Biochemist: What surface does the binder cover on our target, nicotinamide-nucleotide amidase from Halobacteria?

Target: MSEETDPAVAVGELLTERGETLAVAESLTGGLVGSRVTDVPGASAYFDRGYVTYAYDAKRELLGVSRETLDDHGAVAGPTAREMAERARDHADTTWGLSTTGVAGPGGGTDEKPVGLVYIGVAYAAPWDTGGSFSRSVRAELSGDRDAIKGASAERALDELVRTIREVEDADRNVDGEGHSDSNENRDGNENRGSNENRDGNENRDGNENRGSNENRGSGS

Starting minibinder: SLLERLLSFLEFNMGYDPANLRPVSDEPNRVEVDYTNPEDGDVFRFVLVRTPSGSPLLYIERRR

Predicted starting complex, target first:
């Protein structure tokens, strides 16, 4: 079926239902995330602000991305994307921040950061005093010309926001559902952790990152 | 001009219909254009600012 919801529409439905708000910081996408969002009727109820910042000094001066992050990692990096999302959220005092940074091409790529490399940042402000606030980034390598990379980046950013909002919703529901006997032995109080055991919306390959690498390897060398 | 740059950017880069764009202010280092969504009347203000370093910044704010 081709009735899959436009992610911009899905964002609007989720944020309206939750009474939450969004700010966006865009680099490579050049305003396309904001355009997709403002095209949805009713978006003024939840979309507070967008920032389109190409230049290094604009990221510092307008958004407040730290000089050390930009000097250490550059404009196209996970830490940069996370800070952009956090700063947009904090400047606008919104629940969510969403960011894009990357190399749309045709120039500007390097061997380390090729054309099509994109980072999406998502930042969440949980209710004060809950400790649930976080930010994260997602790395993608996209194909196509400049317009294709910009469009796919905007789509991916909105998809990641939808996924992240739904993860928060699921975590809230599992807290409310705690106490059912669905885990009859080890009662360790981490029922909230179990809500993500399926991990269908991970940002990178989620391959059990903390299970790691088996201590048995005696990795010394 | 800065206003012409913003109007062109909104139409050609962001895909807004110019019939839905209305210039609001035109200062040497700060220009403002309102977009009105024709489906429901939502208004967003686009602000293009030239920073002290000369870099252009674009931001979007909702209006009521």
């Amino acid at each position: 079926m081709s009735e899959e919801t436009d992610p911009a529409v899905a964002v609007g439905e989720l944020l309206t239902e939750r009474g939450e708000t969004l700010a966006v910081a865009e680099s490579l996408t050049g305003g396309l995330v904001g355009s997709r969002v403002t095209d949805v009727p009713g978006a003024s109820a939840y979309f507070d602000r967008g920032y389109v910042t190409y230049a290094y000094d604009a990221k510092r001066e307008l958004l407040g991305v730290s000089r050390e992050t930009l000097d250490d990692h550059g404009a196209v990096a996970g830490p940069t994307a996370r800070e952009m999302a956090e700063r947009a959220r904090d400047h606008a005092d919104t629940t969510w921040g969403l960011s894009t940074t990357g190399v749309a091409g045709p120039g500007g790529g390097t061997d380390e950061k090729p054309v099509g490399l994109v980072y999406i940042g998502v930042a969440y402000a949980a209710p004060w005093d809950t400790g649930g606030s976080f930010s994260r980034s997602v790395r993608a390598e996209l194909s196509g010309d400049r317009d294709a990379i910009k469009g796919a980046s905007a789509e991916r950013a909105l998809d990641e926001l939808v996924r992240t909002i739904r993860e928060v919703e699921d975590a809230d529901r599992n807290v409310d559902g705690e106490g059912h006997s669905d885990s009859n032995e080890n009662r360790d109080g981490n029922e909230n952790r179990g809500s993500n055991e399926n991990r269908d919306g991970n940002e990178n390959r989620d391959g059990n990152e903390n299970r790691g690498s088996n201590e048995n390897r005696g990795s010394g060398s | 001009s800065l206003l012409e740059r913003l109007l062109s950017f909104l139409e050609f880069n962001m895909g807004y219909d110019p019939a839905n764009l209305r210039p609001v202010s035109d200062e040497p280092n700060r220009v403002e254009v309102d977009y009105t969504n024709p489906e429901d009347g939502d208004v967003f203000r686009f602000v293009l600012v030239r920073t002290p370093s000369g870099s252009p910044l674009l931001y979007i704010e909702r209006r009521r």

Structural biologist: An exposed strand edge, which pairs with the binder's fourth strand, plus neighbouring helices and loops. All structures and binding effects here, however believable, are computed rather than measured.

Biochemist: Each round mutates the binder's best version so far, the parent sequence. Asn13, in helix one, grazes target Leu32 and Lys150. Would Asn13→Arg compromise the hold?

Structural biologist: Yes, the predicted hold weakens greatly. Arginine lands near target Arg146 and Lys150, so charge repulsion may contribute.

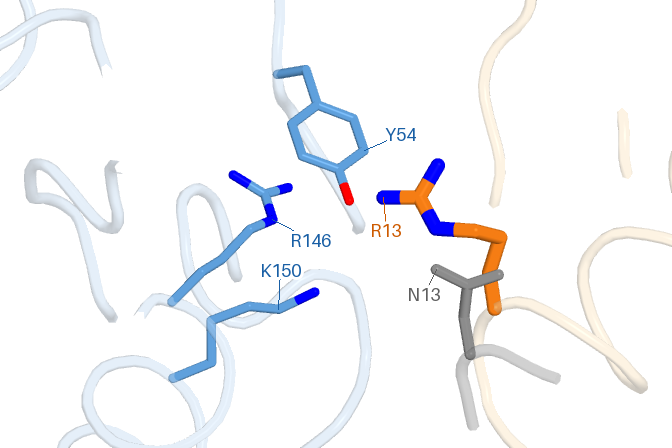
Asn13→Arg near target Arg146 and Lys150, with the old side chain gray, the new one orange and target residues blue. These views use one predicted model apiece and draw its polar contacts as dashes; the text follows the consensus of the predictions, so the two can differ.

Biochemist: Tyr59, on strand four, rests against target Tyr51. What is the effect of Tyr59→Trp?

Structural biologist: Positive, as modelled. The larger ring keeps Tyr51 and reaches target Leu62, probably burying more hydrophobic surface. Trp59 joins the parent sequence.

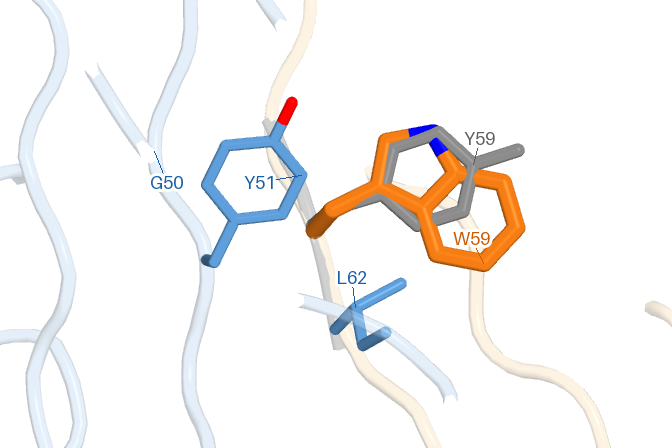
Tyr59→Trp with target Tyr51 and Leu62.

Biochemist: Loop residue Ser55 brushes target Ala55 and Asp57. Is Ser55→Gly a gain or a loss?

Structural biologist: Neither, computationally. Glycine makes no lasting contact, but serine apparently contributes little in this parent, which stays unchanged.

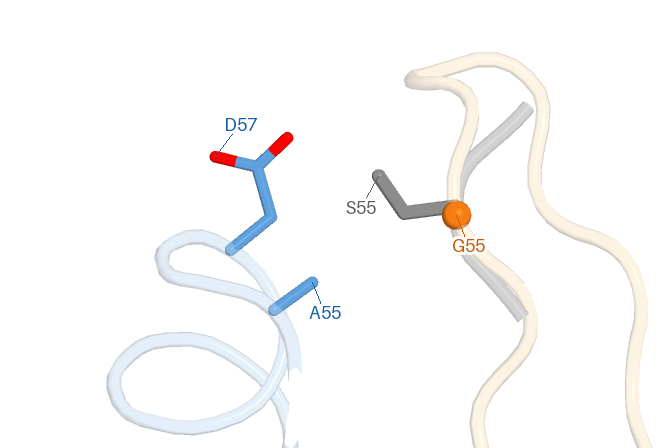
Ser55→Gly with target Ala55 and Asp57.

Biochemist: Tyr16, in a loop, lies against target Ser35 and hydrogen-bonds to Thr38. My colleague thinks Tyr16→Leu binds more poorly. Do you?

Structural biologist: Yes, the prediction is much poorer. Leucine hardly reaches Ser35 and has no hydroxyl to offer Thr38, which probably explains it.

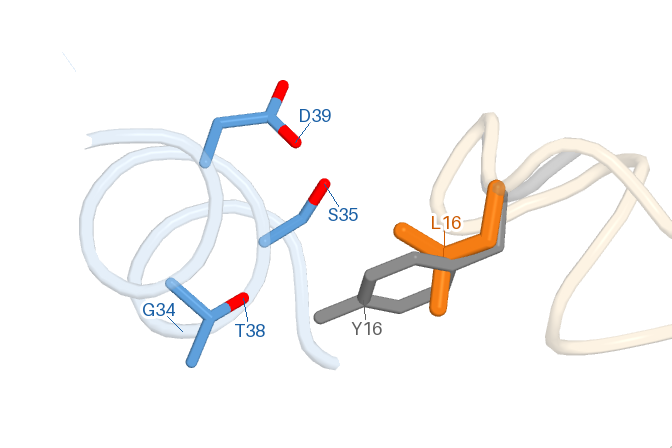
Tyr16→Leu with target Ser35 and Thr38.

Biochemist: Ile60, on strand four, sits against target Gly50, their backbones hydrogen-bonded. Does Ile60→Phe weaken binding?

Structural biologist: No, it strengthens predicted binding. Phenylalanine keeps both interactions and adds target Phe47, plausibly filling the space beside the glycine better. Binder Glu61 also gains a salt bridge to target Arg49. Phe60 carries forward.

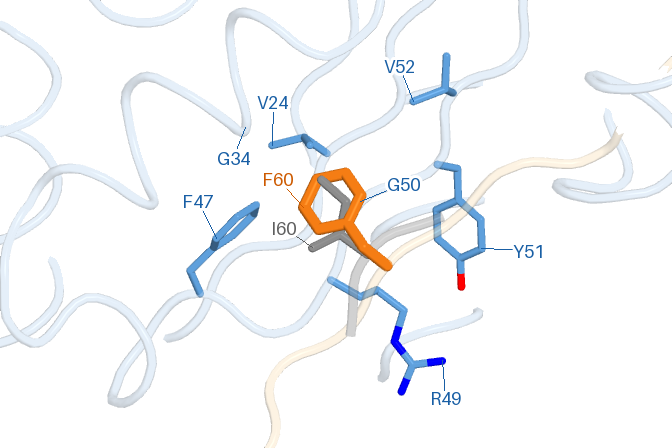
Ile60→Phe with target Phe47, Arg49 and Gly50.

Biochemist: Loop residue Ser53 skims target Asp57 and Glu61. Should I worry about Ser53→Gln?

Structural biologist: No, modelled binding is about the same. Glutamine's contacts are just as faint, and serine stays.

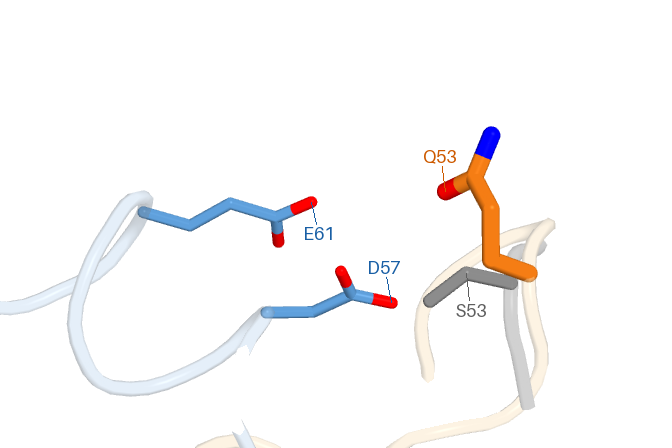
Ser53→Gln with target Asp57 and Glu61.

Biochemist: Asn37, on strand two, hydrogen-bonds to the backbone of target Thr38. Would Asn37→Tyr loosen the hold?

Structural biologist: Yes, severely, in the prediction. Tyrosine contacts and hydrogen-bonds to Thr38, but the binder shifts, and its Met14 and Tyr16 lose their hydrogen bonds to the target. The ring seems too bulky here.

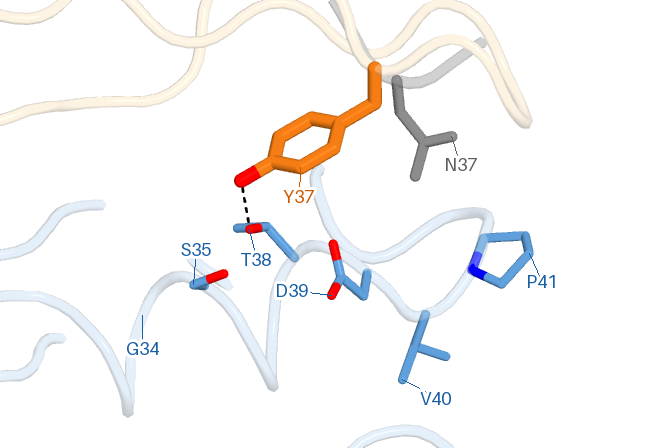
Asn37→Tyr with target Ser35 and Thr38.

Biochemist: Arg62, on strand four, hydrogen-bonds to the backbones of target Ser44, Ala45 and Asp48, and forms a salt bridge with Asp48. Your verdict on Arg62→His?

Structural biologist: Negative, by prediction. Histidine retains only packing against Ser44 and backbone pairing with Asp48. Shorter and mostly uncharged, it probably cannot replace arginine's network.

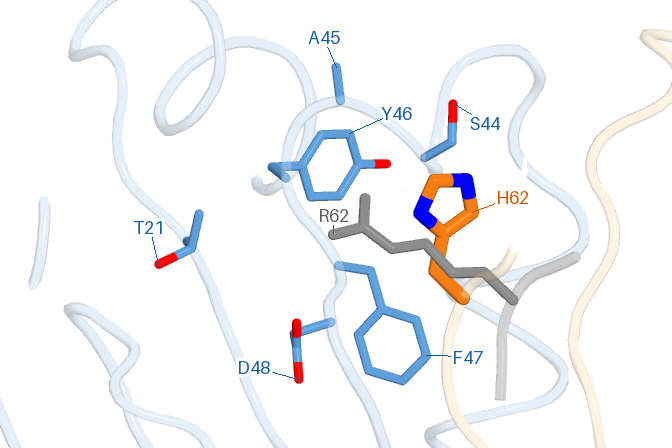
Arg62→His with target Ser44, Ala45 and Asp48.

Biochemist: Glu39, in a loop, leans on target Pro41. Is Glu39→Pro a gain or a loss?

Structural biologist: A predicted loss. The Pro41 contact survives, but binder Asp42 loses hydrogen bonds to the backbones of target Gly42 and Ala43. Proline's rigidity may distort the loop.

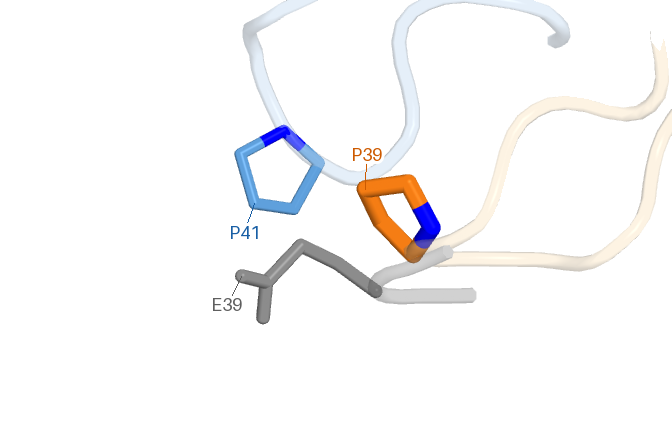
Glu39→Pro with target Pro41.

Biochemist: The parent now has Trp59 and Phe60, and its Asn13 grazes target Gly30, Leu32 and Lys150. Is my colleague right that Asn13→Arg binds more poorly here?

Structural biologist: No, computed binding is comparable, and asparagine stays. Arginine sits near Lys150 but no longer Arg146. Repulsion may be milder, or the improved strand may compensate.

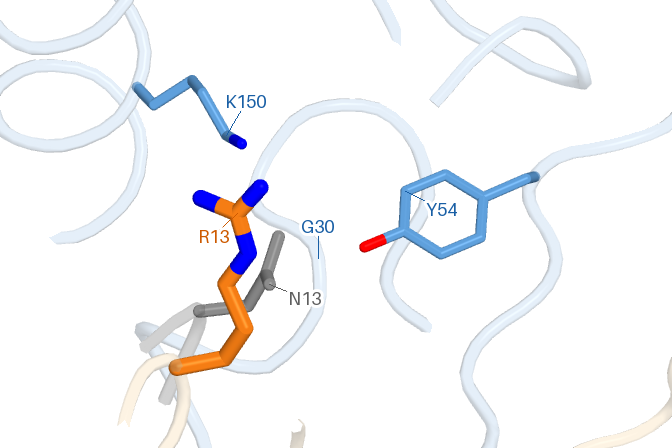
Asn13→Arg with target Gly30 and Lys150.

Biochemist: Tyr35, on strand two, lightly touches target Thr38 and Asp39. Does Tyr35→Phe weaken binding?

Structural biologist: No, it looks unaffected in the model. Phenylalanine settles against Thr38, and the hydroxyl seems dispensable. The parent keeps tyrosine.

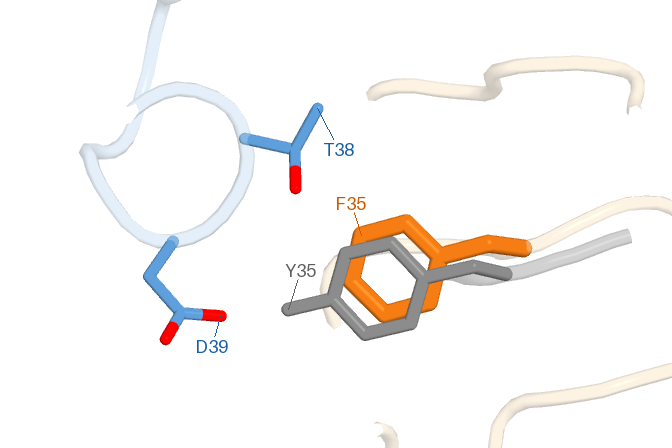
Tyr35→Phe with target Thr38 and Asp39.

Biochemist: Loop residue Thr51 just reaches target Glu61. Might Thr51→Arg wreck binding?

Structural biologist: No, it is predicted to enhance it. Arginine forms a salt bridge with target Asp57, and binder Ser55 now hydrogen-bonds to that residue too. A long, positive side chain seems to suit this acidic helix. Arg51 enters the parent sequence.

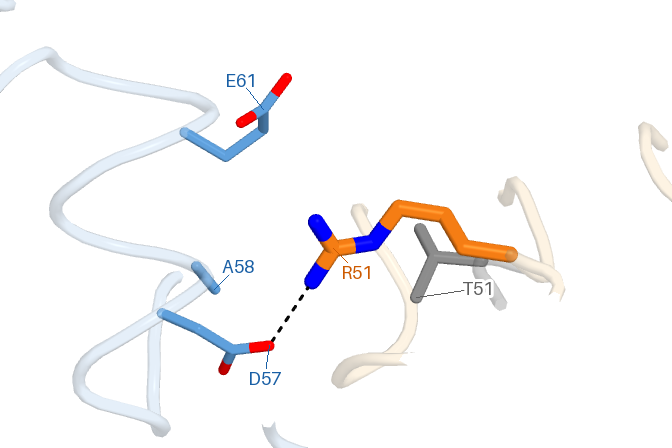
Thr51→Arg with target Asp57 and Glu61, the old binder superimposed on the new pose.

Biochemist: Phe60 nestles against target Phe47 and Gly50. Would the reversal, Phe60→Ile, compromise the hold?

Structural biologist: Yes, the modelled hold weakens. Gly50 pairing persists, but the Phe47 contact goes, as does binder Glu61's packing against target Arg49. That supports the ring's value.

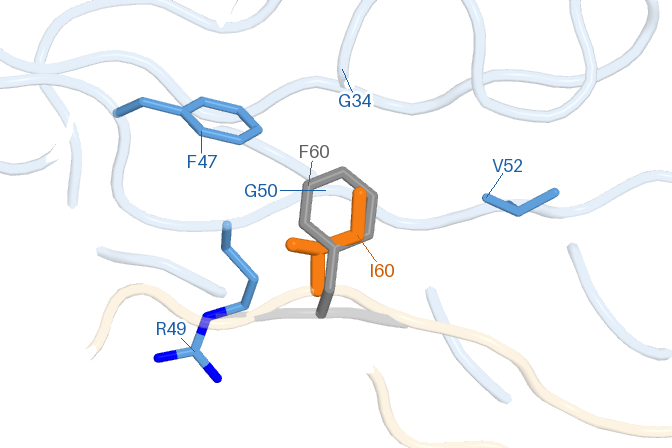
Phe60→Ile with target Phe47, Arg49 and Gly50.

Biochemist: Asn37 still bonds to the backbone of target Thr38. Asn37→Asp?

Structural biologist: Negative, as computed. Aspartate scarcely touches Thr38, and binder Glu39 and Asp40 slip off target Pro41. Though similar in size, it lacks the amide that probably donates the hydrogen bond.

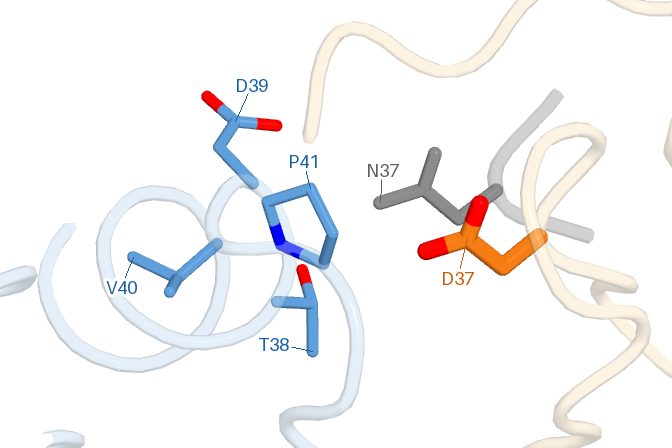
Asn37→Asp with target Thr38 and Pro41.

Biochemist: What about Phe60→Thr, replacing the ring against target Phe47 and Gly50? Gain or loss?

Structural biologist: A large predicted loss. Threonine keeps both contacts and the backbone pairing, so those alone don't explain it. Being small and polar, it may fill the space poorly, and binder Leu57 loses contact with target Glu61 and Leu62.

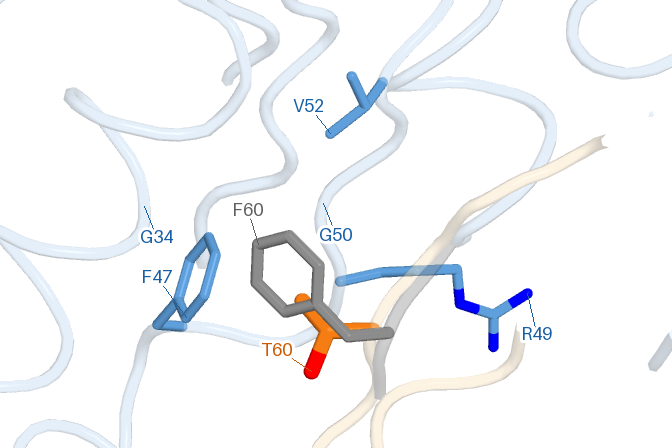
Phe60→Thr with target Phe47 and Gly50.

Biochemist: Ser53 now has no persistent target contact. My colleague expects poorer binding from Ser53→Leu. Your opinion?

Structural biologist: Predicted binding is comparable. Leucine finds no stable partner either, suggesting a peripheral position. Serine remains.

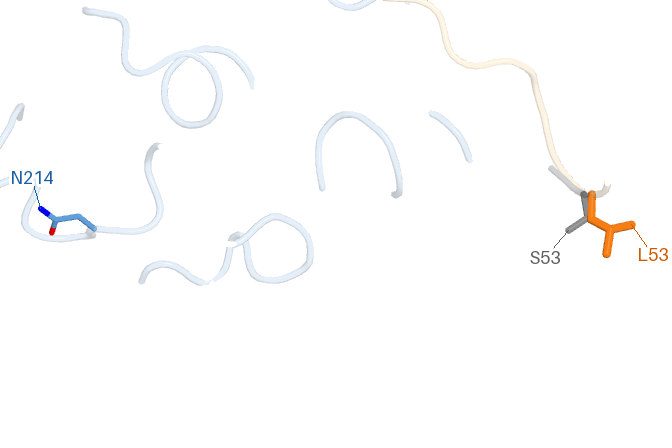
Ser53→Leu with target Asn214.

Biochemist: Glu39 still rests on target Pro41. Does Glu39→Arg weaken binding?

Structural biologist: No, the prediction hardly moves. Arginine keeps Pro41 and adds a salt bridge and a hydrogen bond to target Asp39. Those contacts don't explain the flat result, though solvent exposure might blunt them. Glutamate stays.

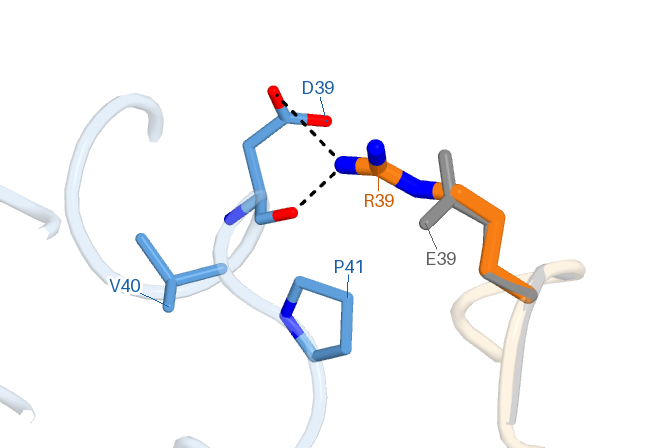
Glu39→Arg with target Asp39 and Pro41.

Biochemist: Which design comes out best overall?

Structural biologist: The one carrying Thr51→Arg, Tyr59→Trp and Ile60→Phe. It is predicted to bind far better than the starting binder, with a confidently modelled interface.

Final minibinder: SLLERLLSFLEFNMGYDPANLRPVSDEPNRVEVDYTNPEDGDVFRFVLVRRPSGSPLLWFERRR

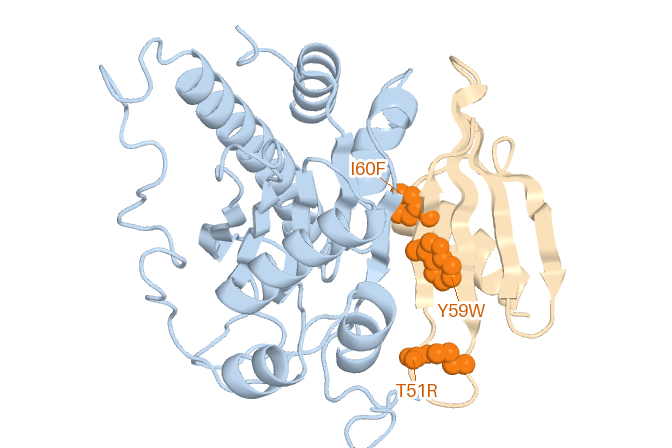
The final complex, with the target pale blue, the binder pale orange and side chains that differ from the start as orange spheres.

Biochemist: So what does this target want from a binder?

Structural biologist: The predictions favor a strand paired with target Asp48, Gly50 and Val52, bearing large aromatics: binder Trp59 against target Tyr51 and Leu62, and binder Phe60 against target Phe47 and Gly50. They favor arginines at binder positions 51 and 62, facing target Asp57 and Asp48, and hydrogen bonds from binder Tyr16 and Asn37 to target Thr38. Binder Met14, Asp42 and Phe44 also line the interface, though they are untested.

On the binder, they disfavor smaller side chains at 16, 60 and 62, a bulky ring or an acid at 37, and proline at 39. Arginine at 13, near target Lys150, is neutral at best, while position 53 tolerates both substitutions tried.